User: The target is a cyclase from Mycobacteriales, possibly one domain of the full protein. The binder is a 64-residue minibinder whose two helices both face the target.
Target sequence: MTAEGSRASVEVVRSSVVRAPREEVWAHVVTAEGISDEFRPLLRMRIPARLAGASIADVPLGRPLGRAWILLGGVVPLEYDDLVLVDLEAPRFFQERSELGSCRVWEHRRELESLADGSTRITDTLRAVPRALIPGSVVRVLVGALFTHRHRRLVRKFG
Starting binder sequence: QKEEKEEEEEIEEEVEEVIKELVEVLKKGDTSKKELKILVALLDFALEMLKEEKEEEKEEEKKQ

The predicted pose of the binder on its target:
Amino acid sequence: MTAEGSRASVEVVRSSVVRAPREEVWAHVVTAEGISDEFRPLLRMRIPARLAGASIADVPLGRPLGRAWILLGGVVPLEYDDLVLVDLEAPRFFQERSELGSCRVWEHRRELESLADGSTRITDTLRAVPRALIPGSVVRVLVGALFTHRHRRLVRKFG
Amino acid sequence: QKEEKEEEEEIEEEVEEVIKELVEVLKKGDTSKKELKILVALLDFALEMLKEEKEEEKEEEKKQ
């Protein structure tokens, strides 16, 4: 019997150092605007209106939060994320475990570490199980490229 | 800087390989409408990502 879990999970890690205190970075990255800024100009994220203005630090853990759509050029829906936040400790980390259109399992953990010089290390750890016909190599490469882009945006924002 | 540039070149090469892989899957033509939509969306994303990488390289060269 072949289970989708026996298809290789895809793992990606991206880490960068930014010139801002952890609390400042946290305040940005937990907002819809901050997360959307990481995707620009490639993609836009559209979250449910009832979550507009909310921080992910204030939402209940373990519950479906609604579907976030990821749009190419702000118009064409490419992907969705059925958000479930499973762990969070402000201002240190958050973790989602969600379903995407392309993946049965999407786990994303972002960790912020204060460094001795006052800067912050941002580490994103991704684990994905692609849906049946989608090659794992495709997911690994595209997730890797996406998070490289997001980290470039963060470095440009904070220095 | 050197490590960042080498990583960019590897990403571009890997995205080009993914585009080829997605095209091969699409050419087989043995997919449902639902699967086809997902694969086309991934192809569109890969193509746009490659374009964005090239545009970012041009913008950085102009600033220098």
What does the site look like?

Model: It is largely hydrophobic, with arginines around it. Target helix residues V138, V141, L142, A145 and L146 form one greasy stretch, strand residues L43, L72 and L78 another, and loop residues L42, L133, I134 and P135 add more. Target R152 and R156 bring positive charge. In the starting binder, helix 1 places V18 and L22 against the target helix, while helix 2 places I38, L42, F45 and M49 across the greasy surface. Binder E8, E53 and E56 form salt bridges with target R152. The binding changes described here are what a computational model predicts, not something observed, and the structures are computed too.

User: The starting binder is the reference, then. Step 1 combines E21H on helix 1 with E48F on helix 2. What happens?

Model: The pair underperforms the reference in silico, so neither mutation is kept. In the reference, binder E21 touches target P135 and V138 and hydrogen-bonds to S137, while binder E48 lies against target L42 and L72. The variant has no reliable modelled pose, so its new contacts can't be read. Histidine gives up glutamate's negative charge, which may matter beside S137, but the two mutations can't be separated.

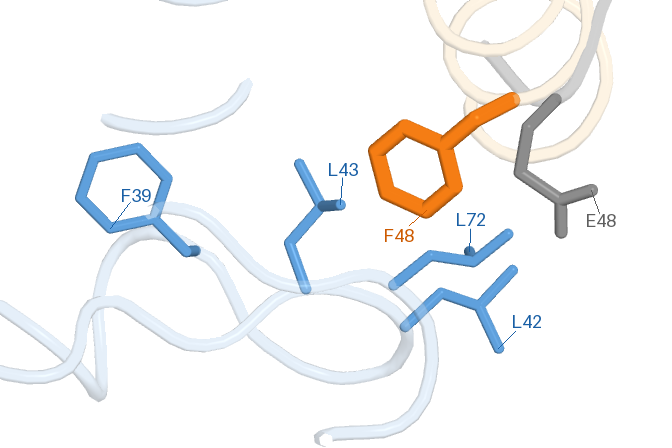
Binder E48F near target L42, L43 and L72, with the old side chain gray, the new one orange and the target's residues blue. Only one of the repeated predictions is pictured each time, with dashes for its possible hydrogen bonds; the discussion ignores those that don't recur across predictions.

User: Step 2 makes four mutations: I11Y and V15M on helix 1, A41I and M49F on helix 2. How do they do?

Model: Together they underperform by a wide margin in silico, and the reference stands. Before the change, binder I11 rests on target T148, V15 has only slight contact with V141 and A145, A41 meets L78, and M49 sits on A145 and L146. Again the model gives no dependable pose. All four new side chains are larger, so crowding is a plausible cause, though no single mutation can be blamed.

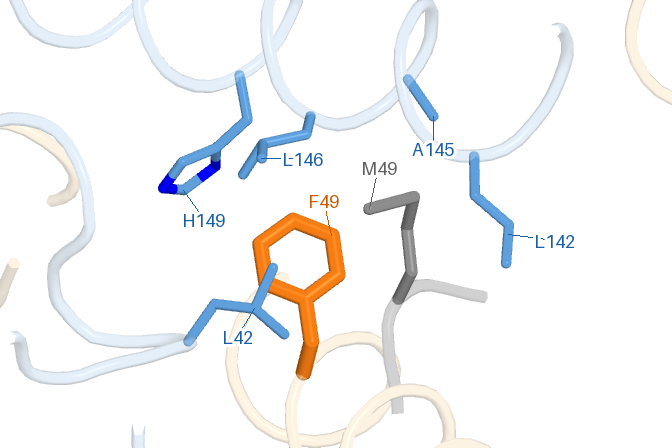
Binder M49F laid onto the earlier design's pose, near target A145, L146 and H149.

User: Step 3 is a single mutation, L39A on helix 2. Does trimming that side chain matter?

Model: It does in the prediction: L39A underperforms the reference and is dropped. Binder L39 makes only light contact with target L133, and the variant's pose is too uncertain to show what replaces it. Alanine offers less hydrophobic surface, which probably contributes.

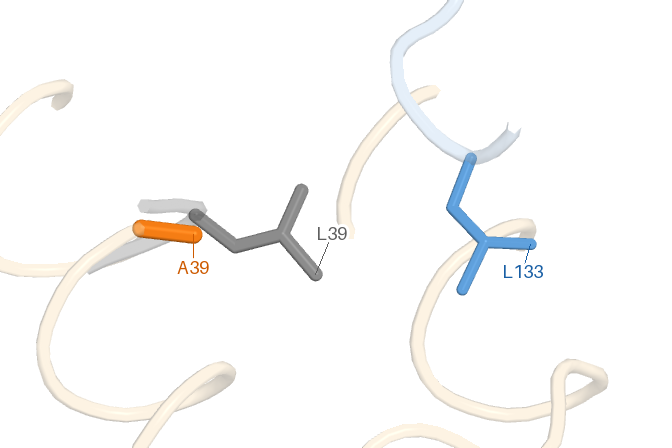
Binder L39A laid onto the earlier design's pose, near target L133.

User: Step 4 pairs L22F on helix 1 with A46Q on helix 2. What is the result?

Model: The pair falls far short of the reference in silico and is not carried forward. Binder L22 sits on target V138, and A46 lightly touches L142. No trustworthy pose emerges for the variant. Phenylalanine is bulkier than leucine, and glutamine puts a polar group near a greasy leucine; either could hurt, and this step doesn't say which does.

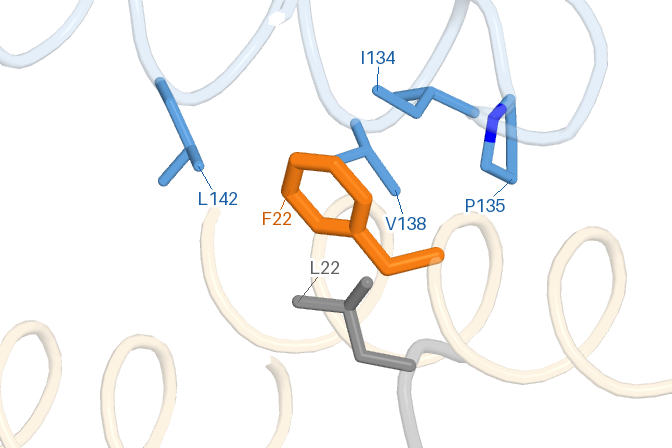
Binder L22F laid onto the earlier design's pose, near target P135, V138 and L142.

User: Step 5 changes one residue near the end of helix 2: E56Y. That gives up an acid facing an arginine. How does it fare?

Model: E56Y outperforms the reference by a large margin in silico and becomes part of the new reference. Binder E56 had a salt bridge with target R152; Y56 lies against the same arginine instead. Binder E52 also gains contact with target H149, while E8 loses its salt bridge with R152. An aromatic ring can pair favorably with a positive charge, which may more than repay the lost salt bridge.

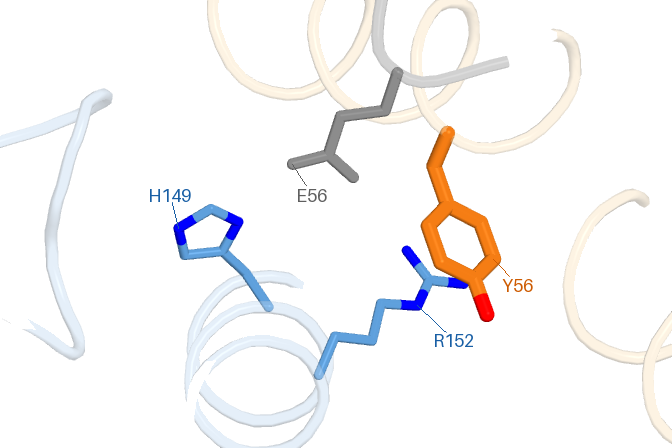
Binder E56Y beside target H149 and R152.

User: With Y56 in place, step 6 brings E14F, E21Q, E35F and M49L. What does the model say?

Model: This set underperforms heavily in silico, so the reference is unchanged. In it, binder E14 touches target V141, E21 meets P135 and V138 and hydrogen-bonds to S137, E35 rests on L133, and M49 reaches L42 and A145. The variant's pose is unreliable. Three acids disappear at once and two become bulky aromatics, so a cause is easy to suspect but impossible to assign.

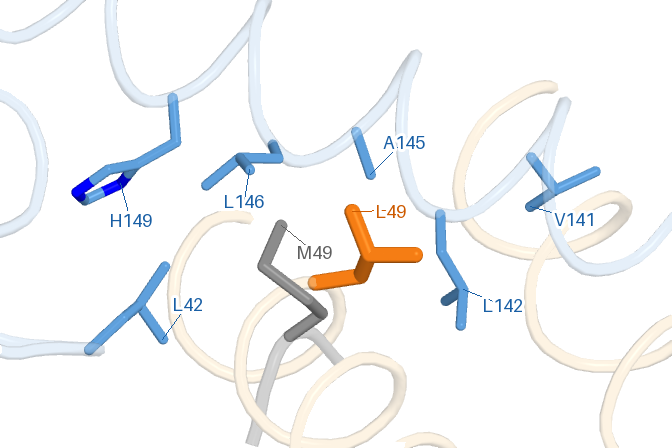
Binder M49L laid onto the earlier design's pose, near target L42, A145 and L146.

User: Step 7 returns to position 14 with E14Q and adds A41N on helix 2. Where does that land?

Model: The pair outperforms the reference in silico, and both mutations are kept. Binder Q14 still touches target V141, and N41 still touches L78, just as E14 and A41 did. The listed contacts therefore don't explain the gain, nor do they show which mutation supplies it.

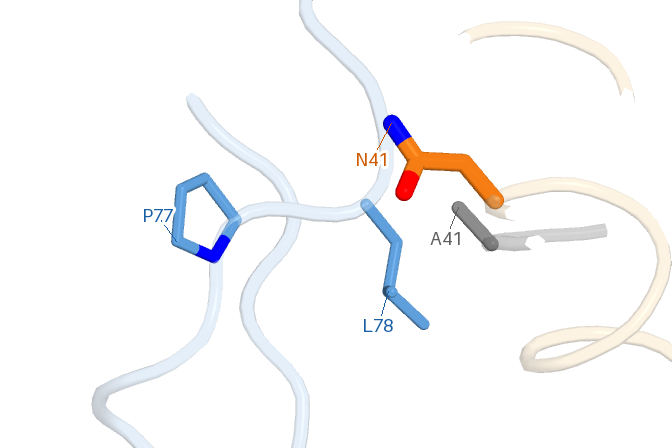
Binder A41N beside target P77 and L78.

User: Step 8 tests V18Q alone, in the middle of helix 1. Can that position take a polar side chain?

Model: Not according to the model: V18Q underperforms the reference by a wide margin and is discarded. Binder V18 contacts target V138, V141 and L142, all hydrophobic. The variant lacks a credible pose, but a polar amide among those three residues is a likely burden.

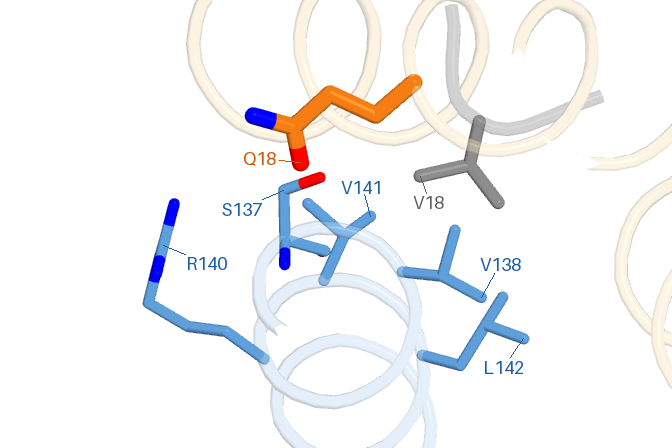
Binder V18Q laid onto the earlier design's pose, near target V138, V141 and L142.

User: Step 9 keeps position 18 hydrophobic with V18F, and adds L39V, N41L and E48V on helix 2. Is that better tolerated?

Model: No, the four together fall far below the reference in silico, and none is retained. Binder V18 holds its three hydrophobic contacts, L39 lightly touches target L133 and I134, N41 meets L78, and E48 lies on L42 and L72. Without a usable pose, the new contacts stay unknown. Phenylalanine may be too large where valine fits, but three other mutations share the result.

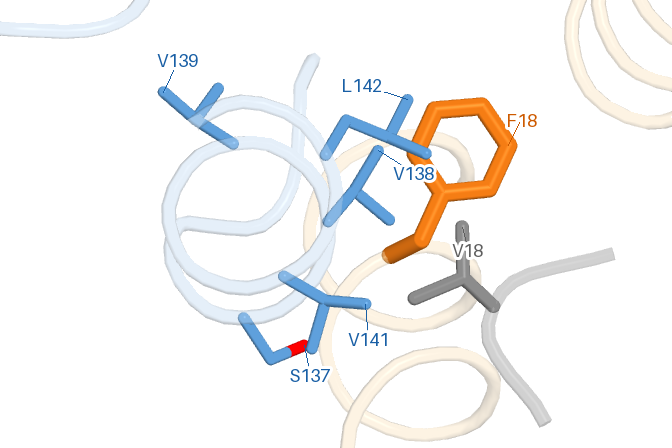
Binder V18F laid onto the earlier design's pose, near target V138, V141 and L142.

User: Step 10 removes two acids from helix 2, with E35Q and D44M. What follows?

Model: The pair outperforms the reference in silico and is carried forward. Binder Q35 keeps E35's contact with target L133. M44 now rests firmly on target L78, which D44 only grazed. Nearby, binder L39 settles on I134, L42 gains L142, and the N41 side chain hydrogen-bonds to the backbone of L78, while F45 loses L78 and E52 loses L42. Methionine's hydrophobic side chain suits L78 better than a charged aspartate, a likely part of the gain.

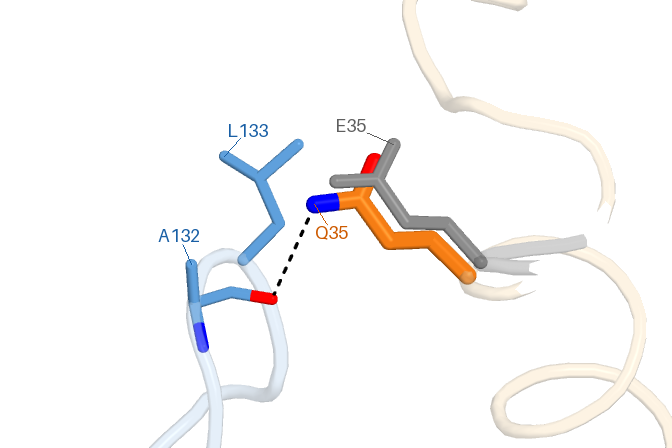
Binder E35Q beside target A132 and L133.

User: Step 11 makes two neighboring changes on helix 1, E21D and L22Y. How do they compare with this newer reference?

Model: They underperform it by a large margin in silico, so E21 and L22 stay. Binder D21 keeps target P135 and the hydrogen bond to S137 but loses V138. Y22 still touches V138. Elsewhere, binder I11 loses T148, V18 loses L142 and N41 loses its hydrogen bond, although V25 and F45 pick up new contacts. Aspartate's shorter side chain may account for the lost V138 contact; the size of the overall drop can't be pinned on either mutation.

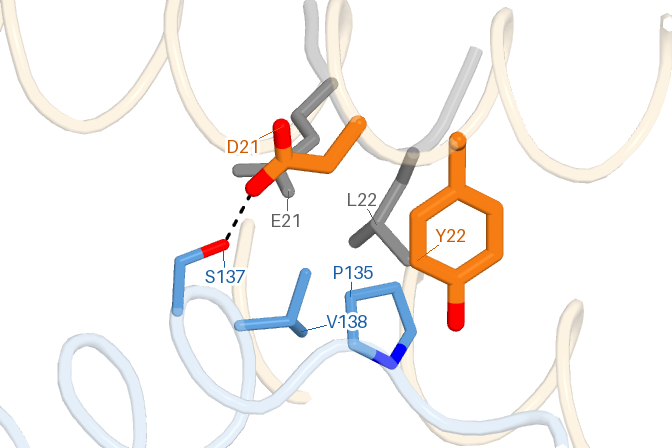
Binder E21D and L22Y near target P135, S137 and V138.

User: Step 12 is K2E, near the start of helix 1. Does reversing that charge register?

Model: Hardly: K2E performs about level with the reference in silico, and the reference is left as it was. Neither K2 nor E2 has a steady target contact, which fits the flat result. Binder N41 loses its hydrogen bond to the backbone of target L78 here too, while E52 gains L42, so that hydrogen bond doesn't look decisive.

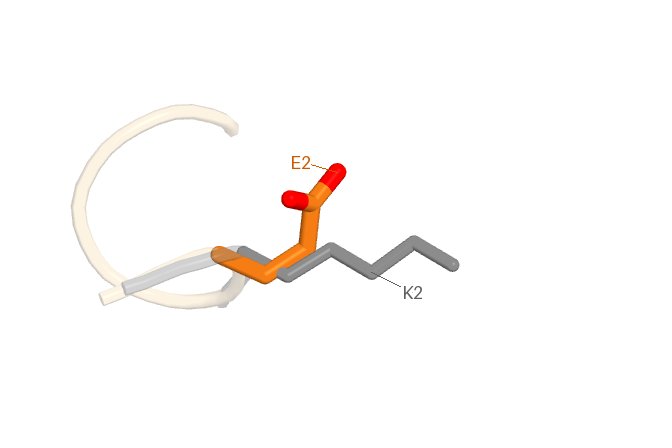
Binder K2E, with no target residue close enough to be drawn.

User: Step 13 combines L22F on helix 1 with E48M on helix 2. What comes of it?

Model: The combination underperforms the reference in silico and is set aside. Binder M48 keeps target L42 and L72 and adds L43, but F22 no longer has a steady contact where L22 touched V138. Binder I11 also loses T148, V18 loses L142, and E21 loses its hydrogen bond to S137. The gains around M48 don't offset the rest; bulk at position 22 may disturb helix 1, though the mutations aren't tested apart.

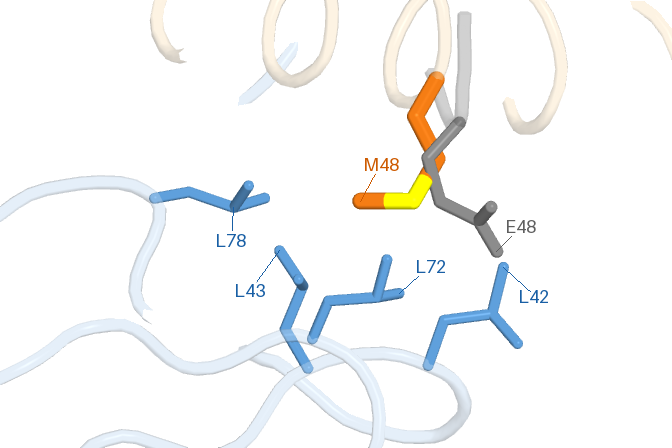
Binder E48M near target L42, L43 and L72.

User: Step 14 pairs Q14W on helix 1 with L39V on helix 2. Does the larger ring help?

Model: The pair underperforms by a wide margin in silico, and the reference keeps Q14 and L39. Binder W14 still touches target V141, but V39 only brushes I134, where L39 sat firmly. I11 loses T148 and E21 loses P135. Valine's smaller side chain fits the weaker contact at 39, while tryptophan's bulk may upset helix 1; their shares are unknown.

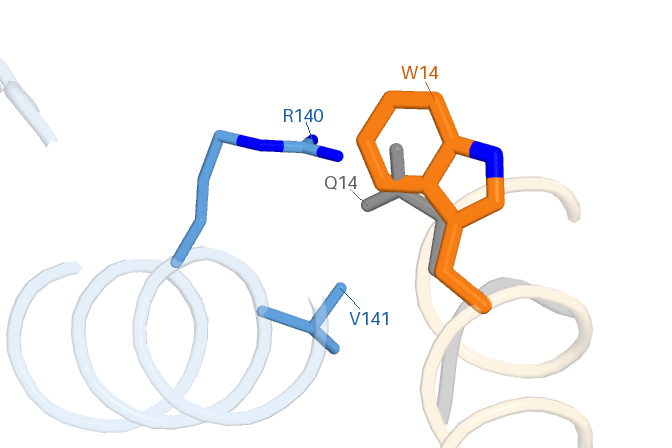
Binder Q14W near target R140 and V141.

User: Step 15 changes four residues: E8A and K20A on helix 1, F45L and E48A on helix 2. What is the outcome?

Model: The set outperforms the reference in silico, and all four are adopted. Binder A8 loses E8's salt bridge with target R152, but E7 forms one instead. L45 keeps L43 and gains L78, giving up L142 and L146. A48 only lightly touches L42, L43 and L72, while M49 gains H149 and K51 gains L42. K20 had no steady contact, and neither does A20. The replacement salt bridge may soften the loss of E8, but no single mutation earns the credit.

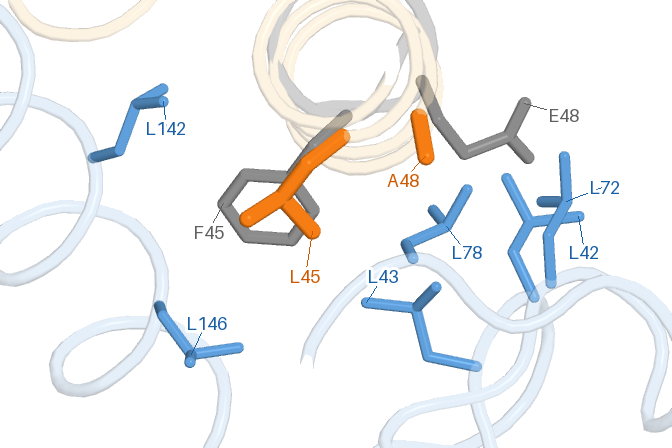
Binder F45L and E48A near target L42, L43, L72 and L78.

User: Step 16 is E13K on helix 1. Does it shift anything?

Model: Very little: E13K is about even with the reference in silico and isn't adopted. Neither E13 nor K13 has a steady target contact, so a near-neutral result is unsurprising.

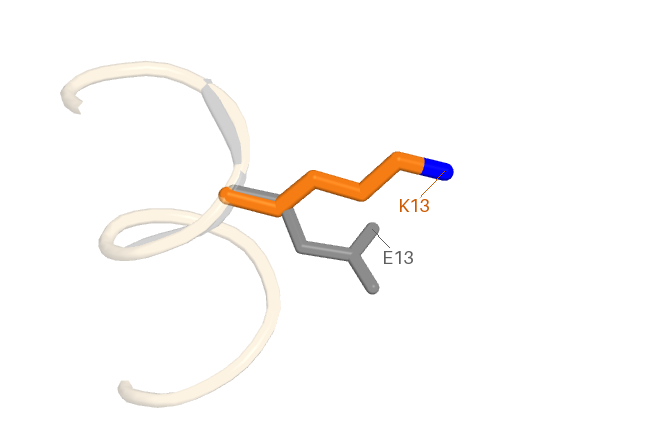
Binder E13K, with no target residue close enough to be drawn.

User: Which design ends up best overall?

Model: The design from step 15, which is predicted to outperform the starting binder by a large margin.
Final binder sequence: QKEEKEEAEEIEEQVEEVIAELVEVLKKGDTSKKQLKILVNLLMLALAMLKEEKEYEKEEEKKQ

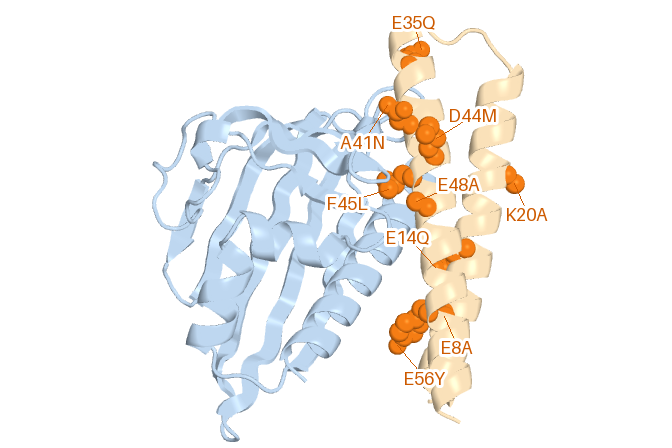
The whole final complex, with the target pale blue, the binder pale orange, and the side chains that differ from the start as orange spheres.

User: So what does this target want from a binder?

Model: The predictions favor a compact hydrophobic core with charge and aromaticity at the arginines. On helix 1, keep V18 against target V138, V141 and L142: glutamine there does badly alone, and phenylalanine does badly in company. L22 and E21 look worth keeping, since every set that replaces either one loses, though neither is tested alone. At 14, glutamine appears in a winning pair, while phenylalanine and tryptophan appear only in losing sets.

On helix 2, L39 merits its full leucine side chain, as alanine alone does worse. Methionine at 44 supplies a contact with target L78, and asparagine at 41 is accepted beside it. Position 48 does well as alanine within a winning set, whereas larger hydrophobic residues there appear only in losing ones. M49 is best left alone, with the same caution about grouped mutations.

The clearest single gain is Y56 against target R152, with binder E7 and E53 supplying acids to the same arginine. Avoid polar groups in the V18 contact, be wary of added bulk on helix 1, and expect little from charge swaps at positions 2 and 13, which don't steadily touch the target.